# A nanobody interface on a DUF7710 domain-containing protein

The nanobody covers a mixed surface of its target, a DUF7710 domain-containing protein: strands bearing isoleucines and histidines, a cluster of phenylalanines, an exposed loop, and a helical edge rich in polar and basic side chains.

Target sequence: MQEGVYIFIGNEAQFPSGVFTTIENAKQWIEKYSLSGILNKYPLDEGLYDWAIKKDFFTAKNEHQKGAKFIQRFTSASMEHLHFENGQQI

Starting nanobody: QLQLVESGGGLVQAGGSLRLSCTASGFSLNAGWFRQGPGKEREFVASIEYFRGSTYYADSVKGRFTISRDNAKNTLYLQMNSLKSEDTAVYYCATSSFTTDEYDDPDEYDYWGKGTRVTVSS

In silico complex, binder last:
């Protein structure tokens, strides 16, 4: 069962530029073009807000943090991630 | 448990400059500086976003202070120029492990340093 996918967001990018089922495929692509950015593992069929709460990485402290504006932009530093600079993992 | 260590505080004459540093033990998303002067509540100074690098400043420091971040070193900086006596405070760095657009609300930061004291003498 596929537990998640790896999504690449380049430095200064507004949107992701690649989705990969394995780290190996993502690294090959990142190395090929000497890309800089962050590769995050995203859960399938689960929003990051719900994922983070379920994993005890986040607890909403106030009504703002339960609101749509907060939830729709939510991401967490506790996600599995890899940093790349000029194609090299750092 | 992410840890934050500030440095660079001290005594400086009005009109002078200081550069504060904050080294984090790990990755974070939003980062900022807050300060607490004698007999005052903690107040927002400046913040910086991870992805776009957008910076925000309290009106009282705009044009005099510059926040910057070295993501490879997990280090946050505050360059303070044209210092005034009212800038005297304990300066705290803070980070968040989640995204927020409430960058000036201390409740949106889940890790805090112990602070570094800045004294501006006339």
């Amino acid at each position: 069962m596929q537990e998640g996918v790896y999504i690449f967001i380049g430095n200064e990018a507004q949107f992701p530029s690649g989705v990969f089922t394995t780290i190996e495929n993502a690294k090959q692509w990142i190395e090929k073009y000497s890309l800089s950015g962050i590769l995050n593992k995203y859960p399938l069929d689960e929003g990051l807000y719900d994922w983070a709460i379920k994993k005890d990485f986040f607890t909403a402290k106030n009504e703002h943090q339960k609101g749509a504006k907060f939830i729709q932009r939510f991401t967490s530093a506790s996600m599995e991630h890899l940093h790349f600079e000029n194609g090299q993992q750092i | 448990q992410l840890q934050l260590v500030e440095s660079g505080g001290g005594l400086v004459q009005a009109g002078g400059s200081l550069r504060l540093s904050c080294t984090a033990s790990g990755f974070s998303l939003n980062a900022g500086w807050f300060r607490q002067g004698p007999g005052k509540e903690r107040e927002f100074v400046a913040s910086i976003e991870y992805f776009r690098g957008s910076t925000y400043y309290a009106d009282s420091v705009k044009g005099r202070f510059t926040i910057s971040r070295d993501n490879a070193k997990n280090t946050l900086y505050l360059q303070m120029n044209s210092l005034k006596s009212e800038d005297t405070a304990v300066y705290y760095c803070a980070t968040s492990s989640f995204t927020t657009d409430e960058y000036d609300d201390p409740d949106e930061y889940d890790y805090w340093g112990k602070g570094t004291r800045v004294t501006v003498s006339s």

All structures and outcomes here are computed predictions, and none has been tested by experiment. Numbering runs sequentially along each chain and follows no antibody scheme. Each step makes one or more swaps in the baseline, the best design so far. Residues belong to the binder unless marked as the target's.

## CDR3 and the hydrophobic contacts

Ser97Tyr scores below the starting design. In CDR3, Ser97 shares a backbone hydrogen bond with target Ala77, but with tyrosine the model cannot place the binder reliably. A rigid ring may fit poorly where the main chains meet.

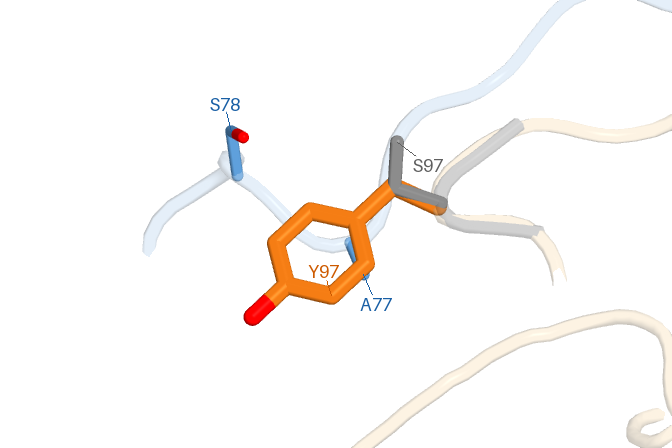
Ser97Tyr beside target Ala77 and Ser78, with the old side chain gray, the new one orange and target residues blue. Only one of the repeated predictions is pictured each time, with dashes for its possible hydrogen bonds; some don't hold up in repeat predictions, and the text doesn't count them.

Phe51Asn/Phe98Arg/Glu102Ile ranks far worse. In the baseline, Phe51 rests on target Ile38, Glu102 on target His64, and Phe98 among target Phe58, Phe70 and Phe74. The variant has no dependable docking. Burying a charge in that aromatic cluster is a plausible cost, though no swap is isolated.

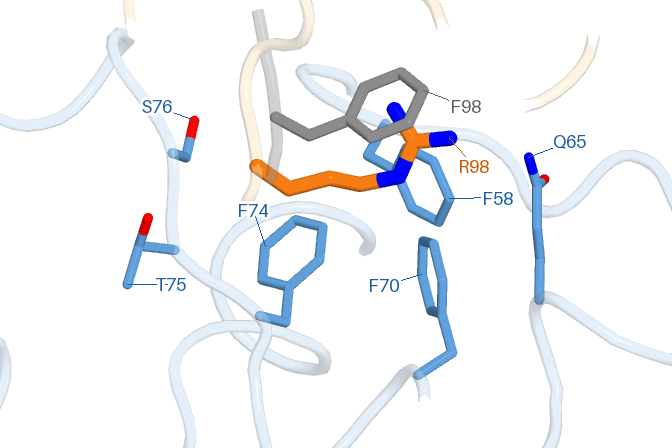
Phe98Arg among target Phe58, Phe70 and Phe74.

Leu29Ser/Glu102Met is far less likely to bind, by the model, and its placement is uncertain. Leu29, in CDR1, lies along target Thr75, Ser76 and Ala77. Serine would cover less of that loop, while methionine removes the carboxylate beside target His64. The starting design remains the baseline.

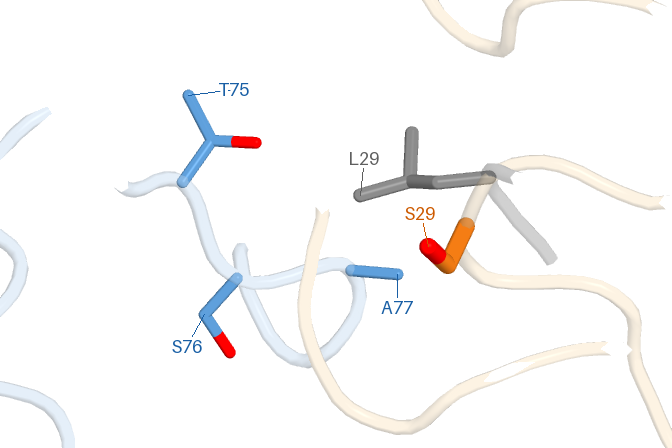
Leu29Ser against target Thr75, Ser76 and Ala77.

## CDR2 against the target's strands

Phe51Leu/Glu102Tyr ranks about level with the baseline and is not kept. Leu51, in CDR2, retains the contact with target Ile38, reaches target Ile9 and forms a backbone hydrogen bond with target Glu12. Tyr102 leans on target His64 as glutamate did. Both swaps seem to preserve enough of the original packing.

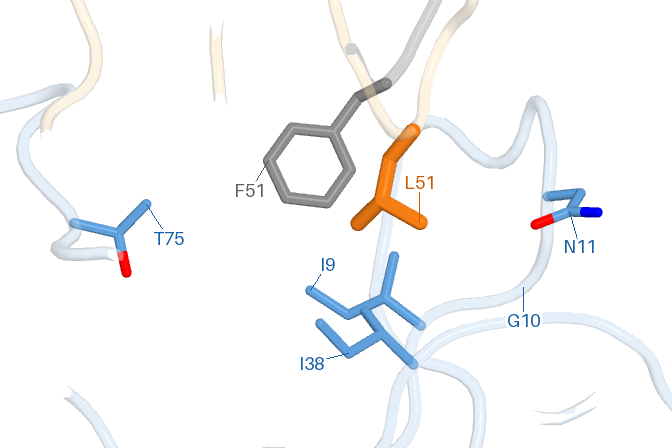
Phe51Leu near target Ile9 and Ile38.

Phe51Tyr scores above the baseline and replaces it. The ring now lies against target Ile9 as well as Ile38, and its hydroxyl hydrogen-bonds to target Asn40. Tyrosine appears to suit a hydrophobic patch that has a polar partner at its edge.

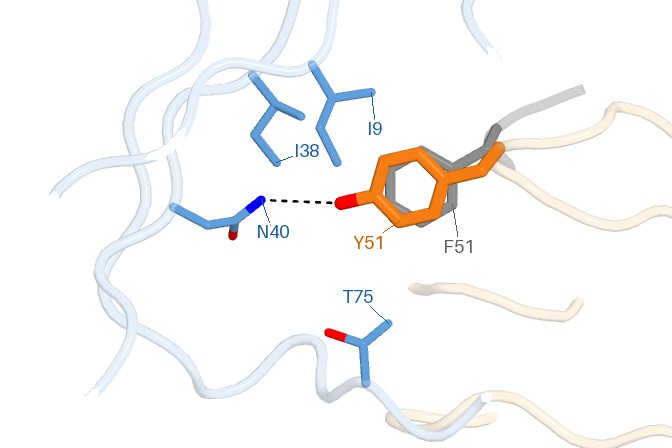
Phe51Tyr with target Ile9, Ile38 and Asn40.

## Contacts across the CDR loops

Arg52Lys/Ser97Pro/Asp101Gly ranks far worse, with no convincing arrangement of the complex. Lysine keeps a positive charge that sits near target Arg73 in the baseline, while glycine removes Asp101's salt bridge to that arginine. Proline, lacking an amide hydrogen, could also disturb the backbone pairing with target Ala77.

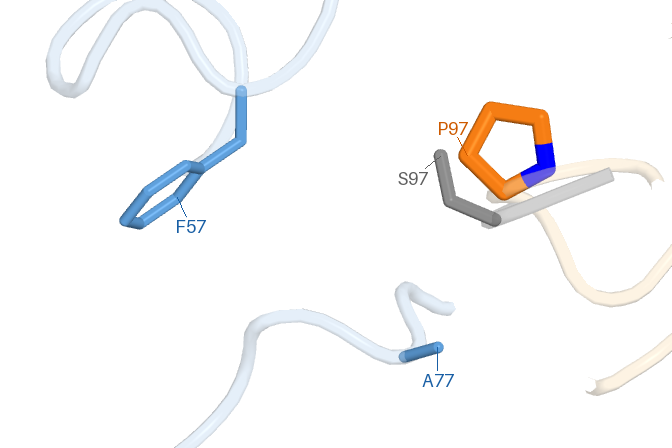
Ser97Pro near target Phe57 and Ala77, with the variant laid onto the earlier design's pose.

Leu29Ile/Asp101Gly/Glu102Tyr scores far below the baseline. The model settles on no reliable complex, so the causes can only be inferred. The acid paired with target Arg73 is again missing, the side chain along target Thr75 to Ala77 changes shape, and a ring replaces the glutamate beside target His64.

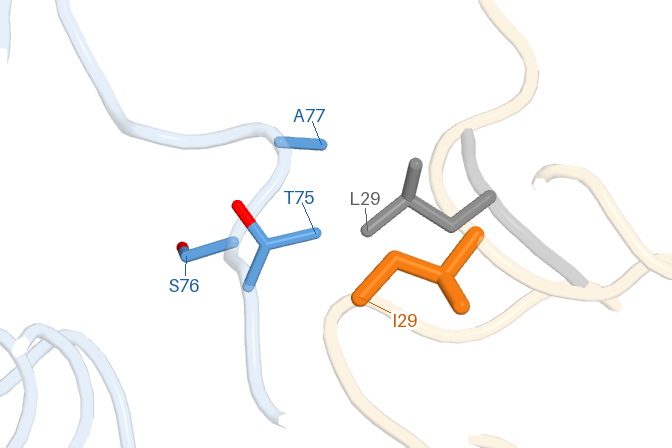
Leu29Ile along target Thr75, Ser76 and Ala77, overlaid on the earlier design's pose.

With Phe27Val/Glu108Ser, the model finds binding far less likely and leaves the orientation unresolved. Phe27, in CDR1, spans target Ile38, Ala77, His81 and His83, while Glu108 hydrogen-bonds to target Asn62 and Gln65. Both replacements are probably too short to do the same.

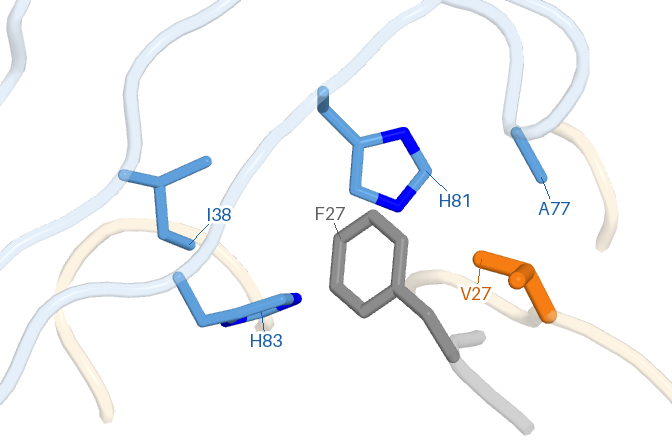
Phe27Val facing target Ile38, Ala77, His81 and His83.

Tyr51Phe/Thr100Ile/Asp105Glu ranks worse. Phe51 still covers target Ile9 and Ile38 but cannot bond to target Asn40, which fits the earlier preference for tyrosine. Position 105 has no lasting contact either way, and Glu108 loses its packing against target Gln65. New hydrogen bonds, from the Ile100 backbone to target Arg73 and from Asp101 to target His64, evidently do not compensate.

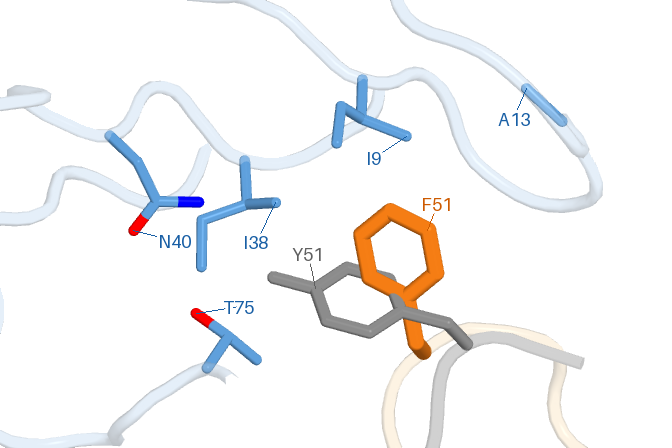
Tyr51Phe with target Ile9, Ile38 and Asn40.

Leu29Ile/Ser97Gly/Phe98Gly scores far below the baseline and gives no trustworthy complex. Besides reshaping position 29, it removes the ring that meets the target's phenylalanines. Consecutive glycines may also loosen the backbone that pairs with target Ala77.

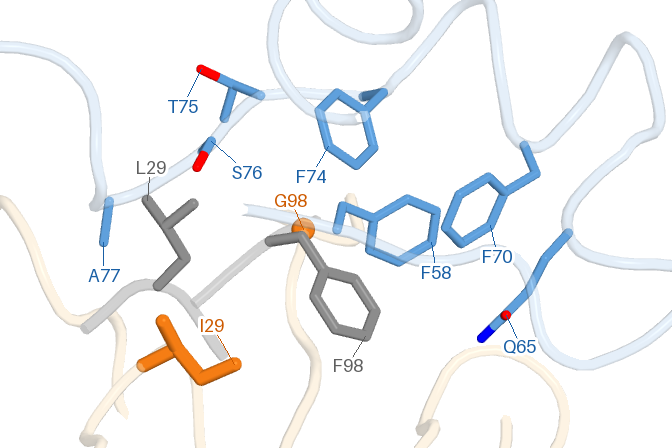
Phe98Gly and Leu29Ile with target Phe58, Phe70, Phe74 and Thr75 to Ala77.

## The aromatic cluster and its surroundings

Asn30Asp/Gly53Arg/Phe98Tyr ranks better, and all three swaps join Tyr51 in the baseline. Tyr98 keeps the contacts with target Phe58, Phe70 and Phe74 and adds hydrogen bonds to target Lys61 and Gln65. Asp30 has no stable partner, and Arg53 only grazes target Glu12, so the hydroxyl is a likely but unproven contributor. Elsewhere, Tyr51 reaches target Thr75, the Thr100 backbone bonds to target Arg73 and Asp101 bonds to target His64, while Glu108 loses packing against target Gln65.

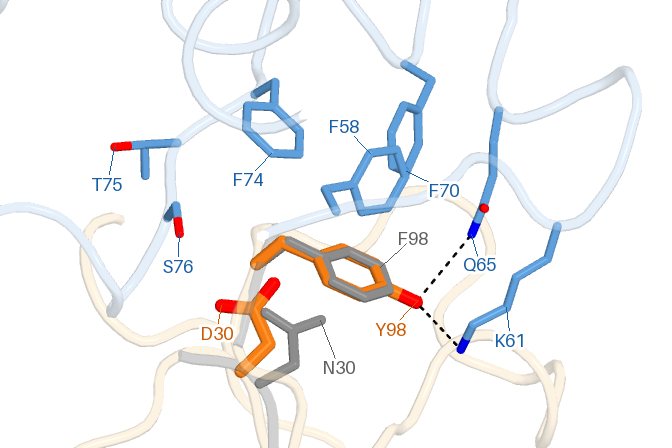
Phe98Tyr and Asn30Asp, shown with target Phe58, Lys61, Gln65, Phe70 and Phe74.

Tyr51Thr/Thr100Glu is far less likely to bind, according to the model. Thr51 keeps target Ile9 and gains a backbone bond to target Glu12, but gives up target Ile38, Asn40 and Thr75. Glu100 retains the backbone bond to target Arg73, yet Asp101 loses its salt bridge there. Either the missing ring or the added acid could contribute.

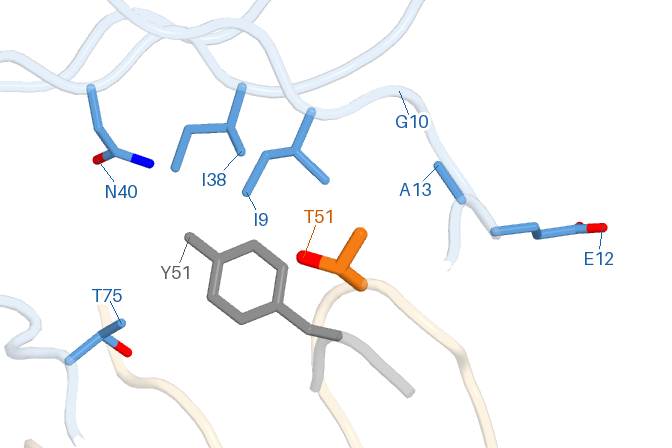
Tyr51Thr near target Ile9, Glu12, Ile38 and Asn40.

Leu29Ile/Arg53Gly/Tyr98Phe scores below the baseline. Ile29 and Phe98 keep the same packing partners, but position 98 no longer bonds to target Lys61 and Gln65. Glycine drops the faint contact with target Glu12, and Asp110 loses its salt bridge to target Lys61. Poorer engagement of that lysine may account for part of the decline.

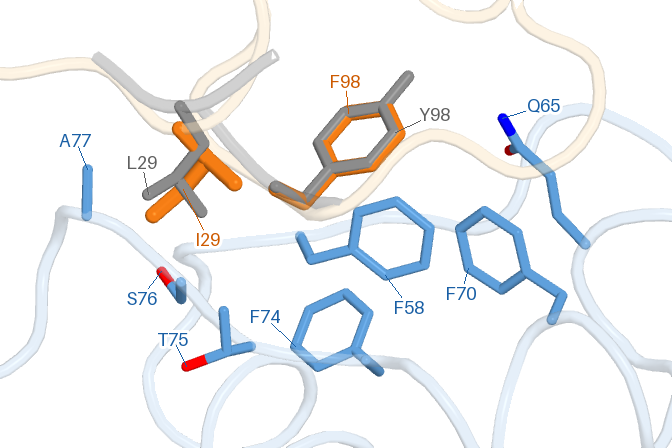
Tyr98Phe and Leu29Ile with target Phe58, Gln65, Phe70, Phe74 and Thr75 to Ala77.

Thr99Ile ranks worse. Thr99 hydrogen-bonds to the backbone of target Arg73 and Thr75, whereas isoleucine merely rests against those residues. Both side chains branch at the beta carbon, which points to threonine's hydroxyl as the useful feature. Tyr51 also loses target Thr75, and Glu102 its bond to target His64.

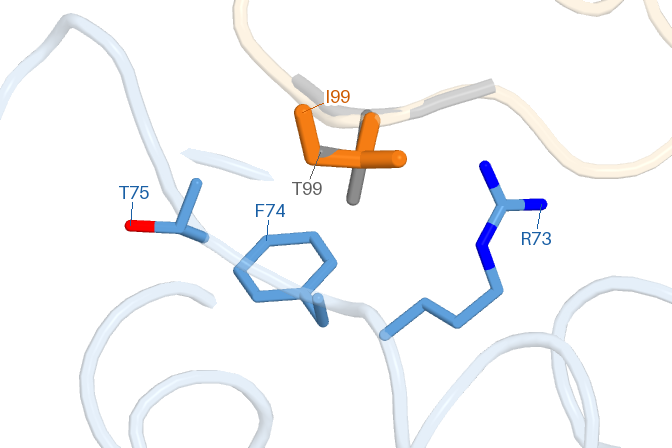
Thr99Ile beside target Arg73, Phe74 and Thr75.

## The histidines and the helical edge

Phe27Val/Glu102Thr scores far below the baseline. Val27 reaches only target His81, abandoning target Ile38, Ala77 and His83. Thr102 just brushes target His64, where glutamate made a hydrogen bond. Tyr50 picks up contacts with target Ile38 and His83, apparently without making up for the shorter side chains.

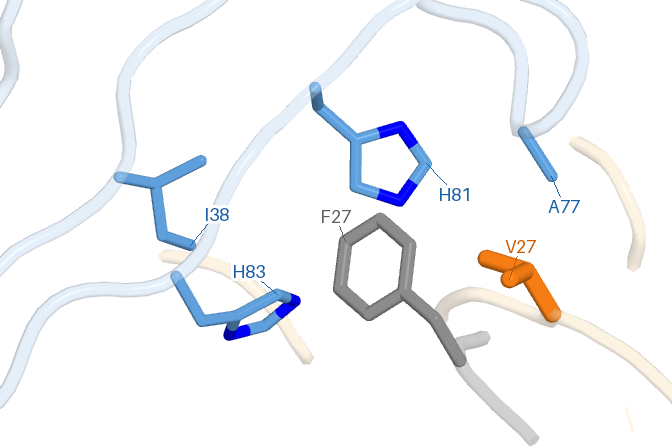
Phe27Val opposite target Ile38, Ala77, His81 and His83.

By the model, Tyr50Lys/Asp101Thr/Asp107Glu is less likely to bind. Thr101 keeps the hydrogen bond to target His64 and meets target Phe70, but forfeits the salt bridge to target Arg73, a plausible cost. Lys50 loses tyrosine's light contact with target Ile38 and His83, and Phe27 also parts from that histidine. Glu107 preserves the backbone bond to target Lys61.

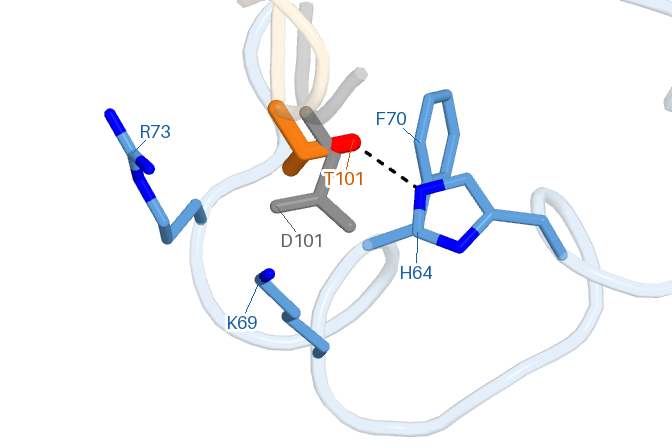
Asp101Thr among target His64, Lys69, Phe70 and Arg73.

Ser28Thr/Glu108Ser scores about the same, and the baseline stands. Either residue at 28 only skims target Ala77. Ser108 gives up glutamate's hydrogen bond to target Gln65, and Tyr98 loses its own, which suggests that these bonds matter little here. It also points toward Phe27Val as the costlier half of Phe27Val/Glu108Ser, although the baseline differed then.

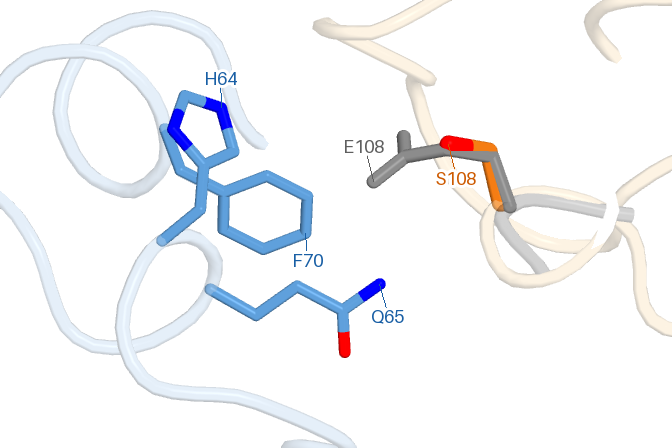
Glu108Ser near target His64, Gln65 and Phe70.

## The loop around target Ala77

Leu29Ile alone ranks worse. Isoleucine touches target Thr75, Ser76 and Ala77 just as leucine does, so the local contacts do not explain the result. Thr99 gains packing against target Arg73 and Asp110 loses its salt bridge to target Lys61, perhaps reflecting a small shift of the binder.

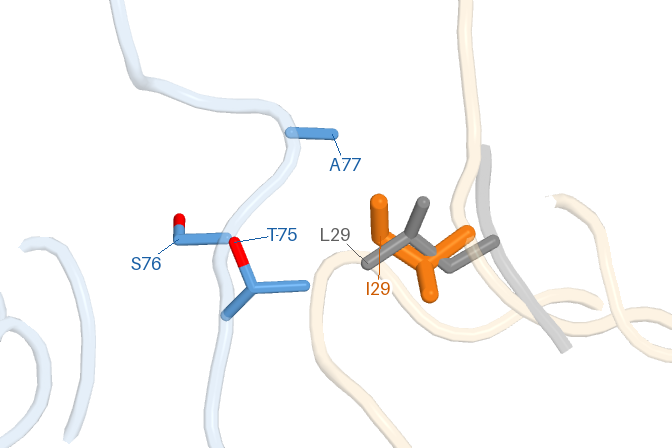
Leu29Ile against target Thr75, Ser76 and Ala77.

Ser96Met/Ser97Arg scores above the baseline, and both swaps are kept. Arg97 retains the backbone pairing with target Ala77, lies against that residue, and adds hydrogen bonds to its backbone and to target Ser78. A flexible chain with a polar tip may fit where tyrosine's ring did not. Met96, like serine, makes no lasting contact, though an indirect effect is possible. Elsewhere, packing grows at target Glu12, Lys69 and Phe70, while Tyr98 loses its bond to target Gln65 and Thr99 its main-chain pairing with target Thr75.

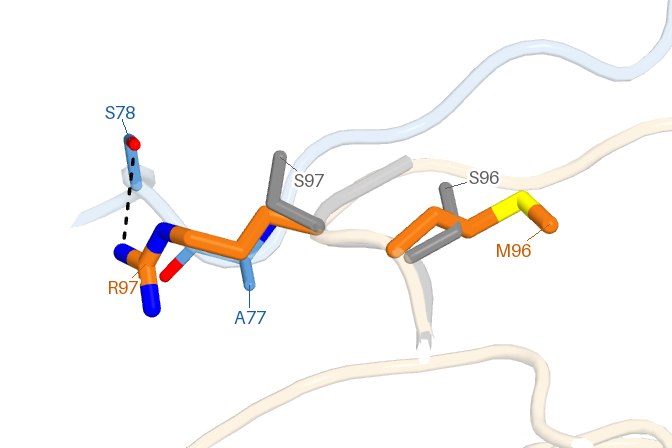
Ser97Arg and Ser96Met, shown with target Ala77 and Ser78.

## The whole interface

The best design overall carries Asn30Asp/Phe51Tyr/Gly53Arg/Ser96Met/Ser97Arg/Phe98Tyr. It ranks far better than the start, and its interface is predicted with confidence.

Final nanobody: QLQLVESGGGLVQAGGSLRLSCTASGFSLDAGWFRQGPGKEREFVASIEYYRRSTYYADSVKGRFTISRDNAKNTLYLQMNSLKSEDTAVYYCATMRYTTDEYDDPDEYDYWGKGTRVTVSS

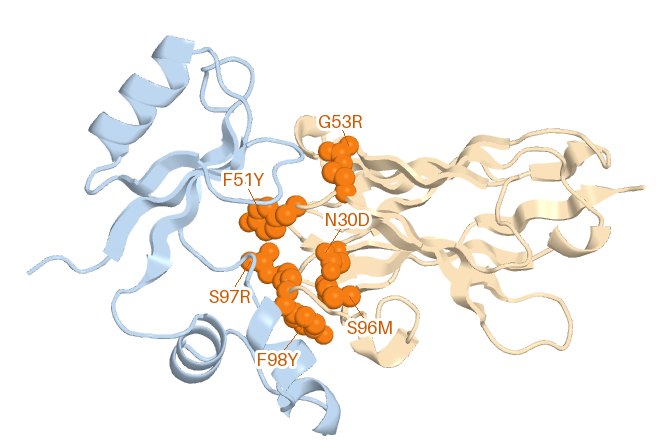
The final complex, with the target pale blue, the binder pale orange and side chains that differ from the start as orange spheres.

The predictions favor aromatic rings on this target's hydrophobic patches, with a hydroxyl where a polar partner is within reach. Phe27 spans target Ile38, Ala77, His81 and His83. Tyr51 covers target Ile9 and Ile38 while bonding to target Asn40, and Tyr98 meets the phenylalanine cluster while bonding to target Lys61.

Along the target's loop, the model prefers leucine at 29, threonine at 99 and arginine at 97, the last tested only alongside Met96. Acidic residues appear to suit the helical edge, though that evidence comes from combined swaps. Variants lacking Asp101 all rank worse, even though its salt bridge is absent from the final complex, where Glu49 pairs with target Arg73. Positions 102 and 108 tolerate some change.

The predictions argue against small side chains at 27, 51 or 98, a charge in the aromatic cluster, tyrosine at 97, and isoleucine at 29 or 99. Proline or glycine at 97 also looks risky, since the binder's main chain pairs with the target's there.